Q: The target is General stress protein 17M-like domain-containing protein: MKPAVKEFHDDTELMAEVRRQASSGISKHDLYVVSHDDDRTERVAGATDANEPADLNELVGTRYTKKGEELRAIFEEFDFSSDEASDLEEKLDHGKILLLINT

The starting antibody Fv, numbered sequentially along each chain, is: VH: QVQLVESGGGVAQPGRSLRLSCAASGFAVKDHIMHWVRQAPGKGLEWVAGITVLLGKTYYTDSVKGRFTISRDNSRSTLYLDINSLRAEDTAVYYCARTVFLDDGSSKFLWGLGTLVTVSS VL: DIQVTQSPSSLSAFVGDRVTITCRASQGIKNHLNWYQQKPGRAPKLLISSASILQRGVPSRFTASGSGTHFTLTISSLQPEDFATYYCQQYYSHLAPAFGGGTKVDIK

Predicted structure:
Amino acid sequence: MKPAVKEFHDDTELMAEVRRQASSGISKHDLYVVSHDDDRTERVAGATDANEPADLNELVGTRYTKKGEELRAIFEEFDFSSDEASDLEEKLDHGKILLLINT
Amino acid sequence: QVQLVESGGGVAQPGRSLRLSCAASGFAVKDHIMHWVRQAPGKGLEWVAGITVLLGKTYYTDSVKGRFTISRDNSRSTLYLDINSLRAEDTAVYYCARTVFLDDGSSKFLWGLGTLVTVSS
Amino acid sequence: DIQVTQSPSSLSAFVGDRVTITCRASQGIKNHLNWYQQKPGRAPKLLISSASILQRGVPSRFTASGSGTHFTLTISSLQPEDFATYYCQQYYSHLAPAFGGGTKVDIK
């Protein structure tokens, strides 16, 4: 069954939605964050900073930072068609971050 | 060194069962999309089954659904194909394969050596 | 399921001939097509990825093109070592990739 997909331009909006889902009772193991493997990975991985909240890792079960065809294969694993996976991957190429809600 | 080695092939009678194994070295099976591909004598390549990384979902070509089961043992880094209710048309060389994602945005198979299954009465 | 069909199923040609093999997909697959060469008793060898990218060590007489639903592999000057069966493979569906039926190339 395909998860619901929400897209974001920045980490602040993403974290707000993740907290809202958690507050509504969605398990962290049903939340997946997918992003392109680029300079964003360095910024989000700032969780190694002692003052940076590791909120995302605490609120979502899995995070994927991958490239191209591997991203498409991940979406296919979640029951998206090859066309849908290609469209979702294109959003990631344009700097979007995706939250998958797999309930 | 990255390598895939199949075993468990041989001669079997119709209606019997057989387990093929694929030992992976140089990488962990759990981290990659894995496949079985078969080739009947004098025939083309046929993708048979696959297993996914994250959710462990399994997929099969229509002709083997309900008879074949792909599985993996991540602690042994081994892929399996359980073939039940063997038929003459299952006679083939069976290849284990791994999807390899390339930096240029393409993908390919890393192929094993193949193991022959012969179904004869 | 994304099917691919290959033509011709076999051909014979003289050394030096130009040979063209075609592969058609049942739906658009962009450039997600590989070409493999297989010689008897061996596993397939990747020749071309992404519809047109020549793999390292593959002779330049091999070229390929296409996108969407129509793809070609061309051998510009057939050599004796090119006796083999050639397969296209779509990987637009990574979890259920499919192979063409193969093209057997015999040298006259």

A: All structures and binding effects here are computed predictions, not laboratory measurements.

Q: With HC and LC marking the antibody's heavy and light chains, and unmarked residues belonging to the target, what do HC Val53Phe, LC His32Asn and LC Tyr92Ser do?

A: HC Val53 grazes Glu77, LC His32 hydrogen-bonds to Glu69, and LC Tyr92 rests against Ser82 and Asp83. This variant scores below the start. HC Phe53 reaches Ile74, but both LC side chains lose their contacts, which probably outweighs that gain.

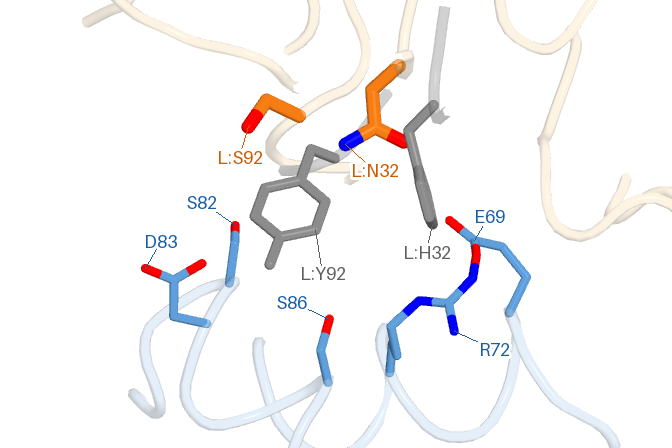
LC Tyr92Ser and LC His32Asn near Glu69, Ser82 and Asp83, with old side chains gray, new ones orange and target residues blue. Only one of the repeated predictions is pictured each time, with dashes for its possible hydrogen bonds; the discussion ignores those that don't recur across predictions.

Q: What about HC Ser106His with LC His94Gln?

A: HC Ser106 skims Glu69, while LC His94 hydrogen-bonds to Glu69 and Glu76. The prediction is essentially unchanged. Glutamine drops the side-chain bond to Glu76, perhaps offset by a new backbone bond between HC Gly105 and Glu69.

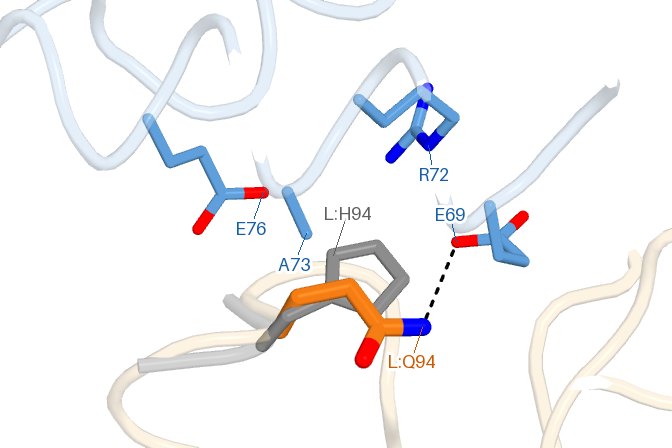
LC His94Gln beside Glu69, Ala73 and Glu76.

Q: And HC Phe101Lys?

A: The ring lies against Glu69, Glu70 and Ala73. With lysine, the design is less likely to bind, by the model. It only brushes Lys67 and Glu70, suggesting that this acidic patch needs packing more than positive charge.

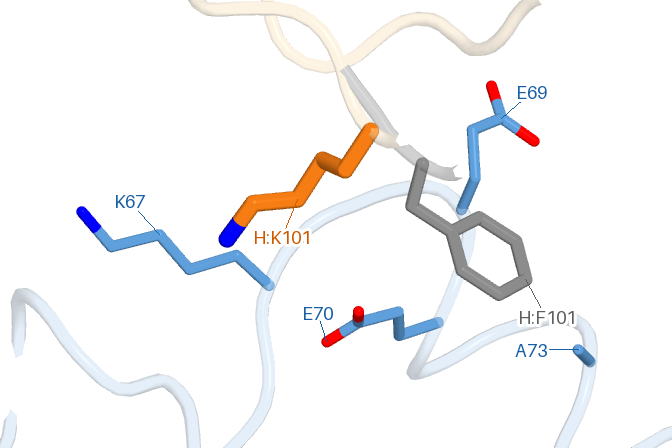
HC Phe101Lys with Lys67, Glu69, Glu70 and Ala73.

Q: How does HC Leu54Gly fare with LC Leu95Phe?

A: HC Leu54 nestles against Tyr64, Ile74 and Glu77, and LC Leu95 against Glu76 and Glu77. The pair comes out behind in the prediction. Phenylalanine adds contact with Ala73, but glycine surrenders leucine's packing, the likelier cost.

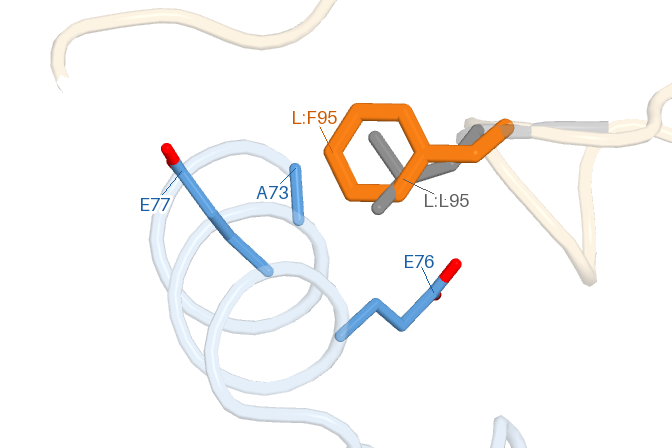
LC Leu95Phe near Ala73, Glu76 and Glu77.

Q: What does LC Ser93Asp do?

A: The serine sits at the fringe of Glu76 and Ser82. The variant scores about level with the start. Aspartate brings its negative charge near Glu76, apparently at little cost.

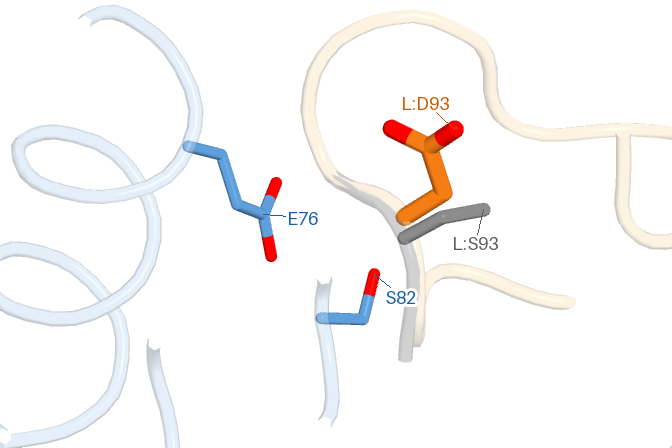
LC Ser93Asp beside Glu76 and Ser82.

Q: And LC Leu95Tyr?

A: Replacing the leucine against Glu76 and Glu77 makes little predicted difference, so the start remains the current lead. Tyrosine bonds to Ala73's backbone, while LC His32 stops packing against Glu69, possibly an even trade.

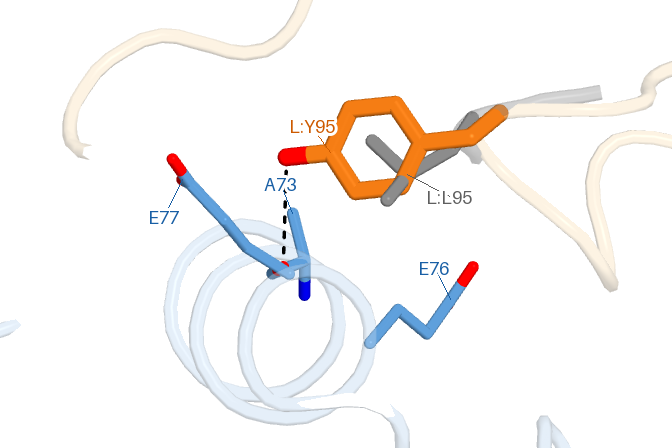
LC Leu95Tyr with Ala73, Glu76 and Glu77.

Q: What about LC Leu95Arg, at that same spot beside Glu76 and Glu77?

A: It comes out ahead in the prediction and becomes the current lead. Arginine hydrogen-bonds to the backbones of Glu76 and Phe80, and the backbone of LC Tyr91 now bonds to Arg72. A long side chain that donates hydrogen bonds plausibly suits exposed carbonyls near the helix end.

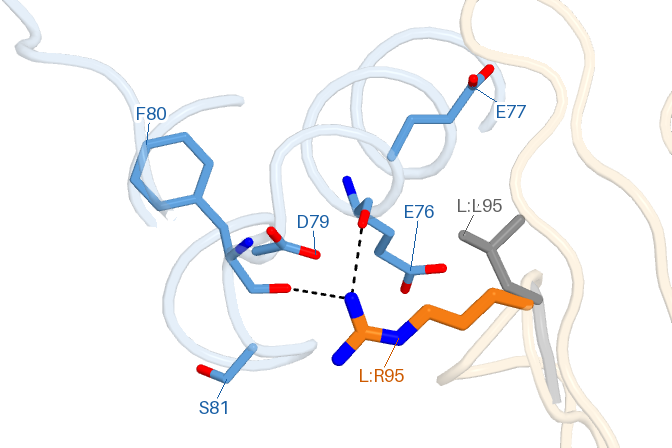
LC Leu95Arg among Glu76, Asp79 and Phe80.

Q: How do HC Leu54Ser, HC Gly105Asn and HC Lys108Ile do together?

A: HC Leu54 now touches Tyr32, Tyr64 and Phe78, HC Gly105 grazes Glu69, and HC Lys108 has no lasting contact. The trio scores above the current lead and is kept. Serine hydrogen-bonds to Tyr64, asparagine meets Gly68 and bonds to Glu69's backbone, and isoleucine stays unengaged. The new polar bonds may explain the gain, though no single swap can be credited.

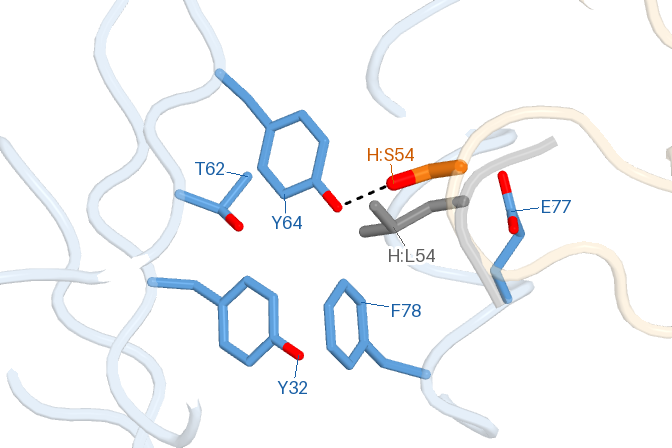
HC Leu54Ser near Tyr32, Tyr64, Glu77 and Phe78.

Q: What happens with LC Ser93Leu?

A: The serine still only brushes Glu76 and Ser82. This variant is far less likely to bind, by the model, and cannot be placed reliably on the target. That leaves no contacts to explain it, but since aspartate is tolerated, hydrophobic bulk may be the problem.

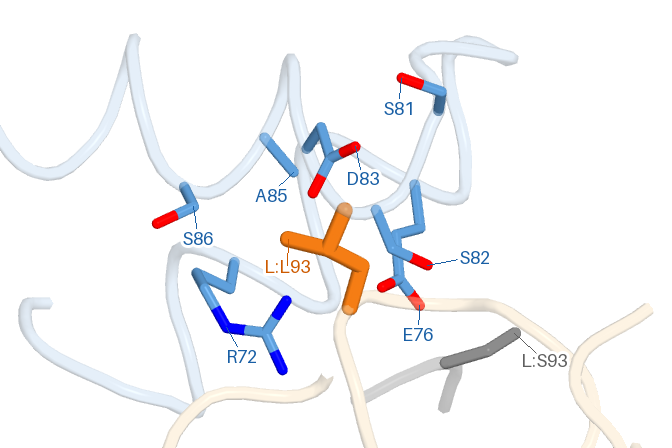
LC Ser93Leu overlaid on the earlier design's pose, near Glu76 and Ser82.

Q: And LC Arg95Pro?

A: Arginine holds the backbones of Glu76 and Phe80. Proline scores below it, so arginine stays. The ring merely leans on Glu76 and cannot donate hydrogen bonds, which probably accounts for the drop.

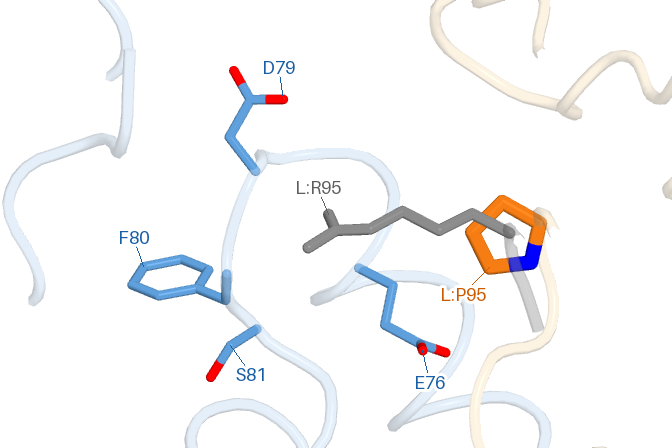
LC Arg95Pro with Glu76, Asp79 and Phe80.

Q: What about HC Tyr59Asp with LC Tyr91Leu?

A: HC Tyr59 skims Glu76, Glu77 and Asp79, while LC Tyr91 presses against Glu69. The variant is more likely to bind, by the model, and both swaps carry forward. Aspartate makes no stable contact, and leucine keeps only the backbone bond to Arg72. The benefit may be indirect, as HC Ser107 gains a bond to Glu69 and LC His32 settles against Arg72.

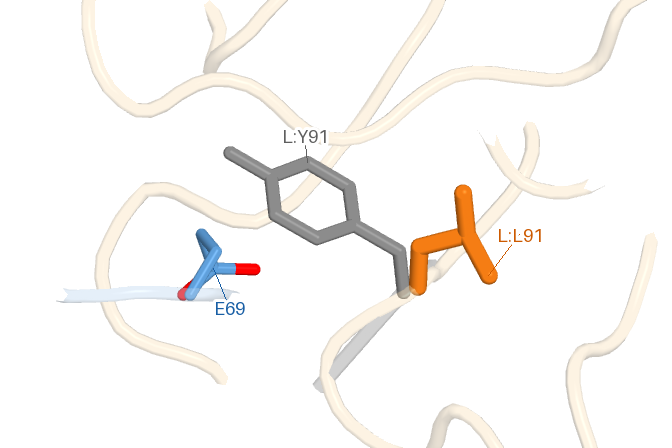
LC Tyr91Leu beside Glu69.

Q: How about HC Ser106Thr, LC Lys30Val and LC Ser93Thr?

A: Both serines are peripheral, and LC Lys30 hydrogen-bonds to Ser86. The prediction hardly moves, so the current lead stands. LC Thr93 bonds to Ser82, valine loses Ser86, and HC Thr106 still just grazes Glu69, which loses its bonds to HC Asn105 and HC Ser107. Gains and losses seem to cancel.

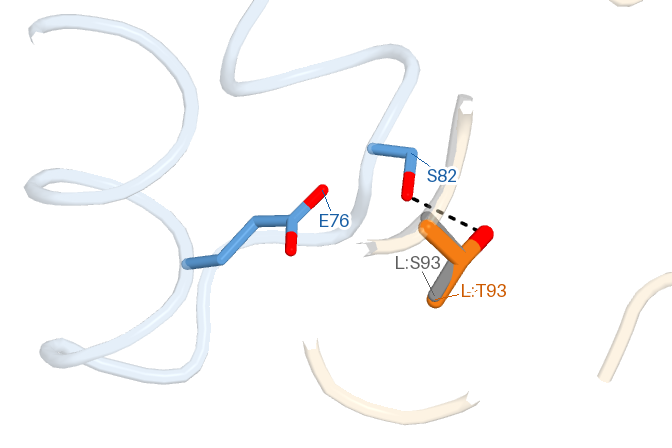
LC Ser93Thr near Glu76 and Ser82.

Q: What do HC Ser54Leu and LC Arg95Leu do?

A: The serine bonds to Tyr64, and the arginine bonds to Glu76's backbone and now forms a salt bridge with Asp79. Restoring both leucines comes out behind in the prediction. They pack against the target but cannot supply those polar links, the likely cause.

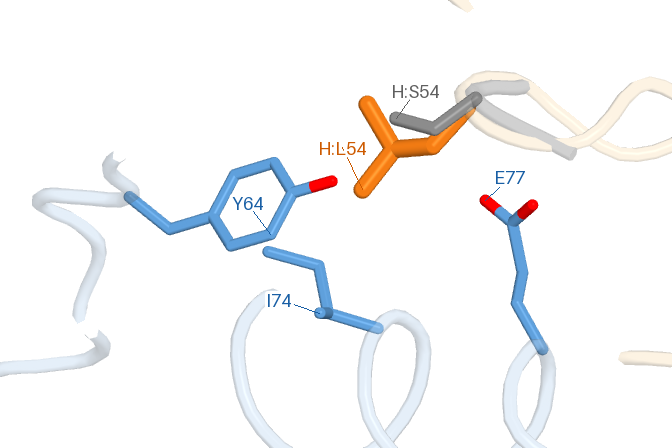
HC Ser54Leu with Tyr64, Ile74 and Glu77.

Q: And HC Phe101Lys with LC Tyr92Lys?

A: The phenylalanine covers Glu69, Glu70 and Ala73, and the tyrosine covers Arg72, Ser82, Asp83 and Ser86. This variant scores far below the current lead. No dependable binding arrangement emerges, perhaps because two broad aromatic surfaces disappear at once.

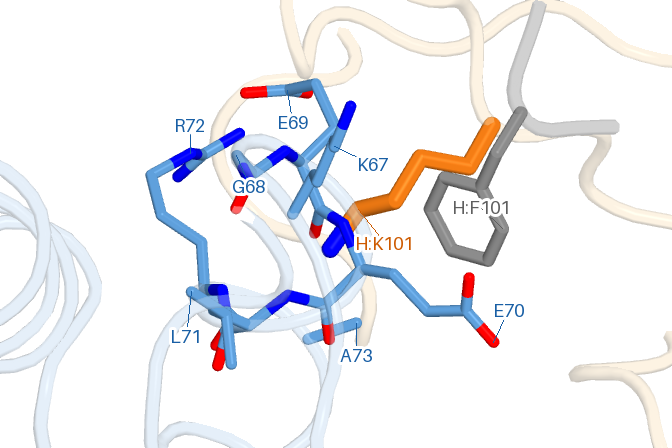
HC Phe101Lys overlaid on the earlier design's pose, near Glu69, Glu70 and Ala73.

Q: What about HC Phe101Pro with LC Arg95Thr?

A: The phenylalanine spans that same patch, and the arginine engages Glu76 and Asp79. The pair comes out far behind in the prediction. Proline reaches only Glu69, while threonine touches Glu76 but lacks the salt bridge. Both losses probably contribute.

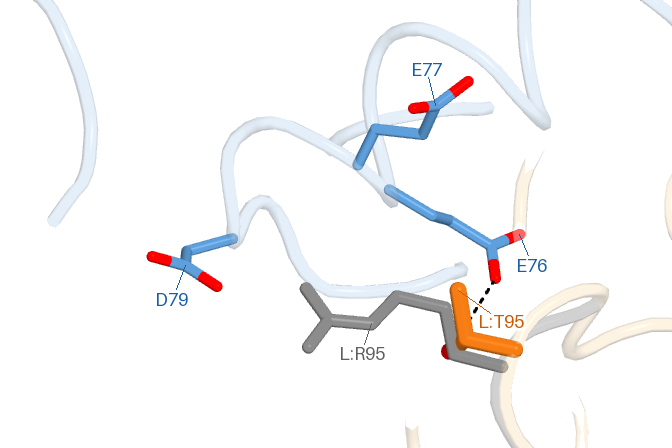
LC Arg95Thr beside Glu76, Glu77 and Asp79.

Q: Which design is best overall?

A: It carries HC Leu54Ser, HC Tyr59Asp, HC Gly105Asn, HC Lys108Ile, LC Tyr91Leu and LC Leu95Arg, and scores far above the start: VH: QVQLVESGGGVAQPGRSLRLSCAASGFAVKDHIMHWVRQAPGKGLEWVAGITVSLGKTDYTDSVKGRFTISRDNSRSTLYLDINSLRAEDTAVYYCARTVFLDDNSSIFLWGLGTLVTVSS VL: DIQVTQSPSSLSAFVGDRVTITCRASQGIKNHLNWYQQKPGRAPKLLISSASILQRGVPSRFTASGSGTHFTLTISSLQPEDFATYYCQQLYSHRAPAFGGGTKVDIK

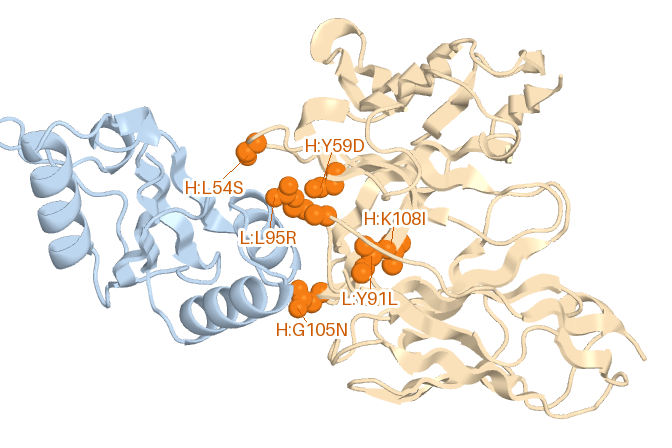
The final complex, with the target pale blue, the binder pale orange and changed side chains as orange spheres.

Q: What does this target want from a binder?

A: The predictions favor aromatic packing at HC 101, and probably LC 92, with hydrogen-bond donors around the target's acidic helix. HC Thr52 and the following backbone hold Glu77, HC Lys57 pairs with Asp79, and LC His32 and LC His94 engage Glu69. Arginine at LC 95 is the only gain shown in isolation; small polar residues at HC 54 and HC 105 are favored as part of a group.

The predictions discourage lysine at HC 101, leucine at LC 93, proline at LC 95, and combinations that strip away packing without replacing it.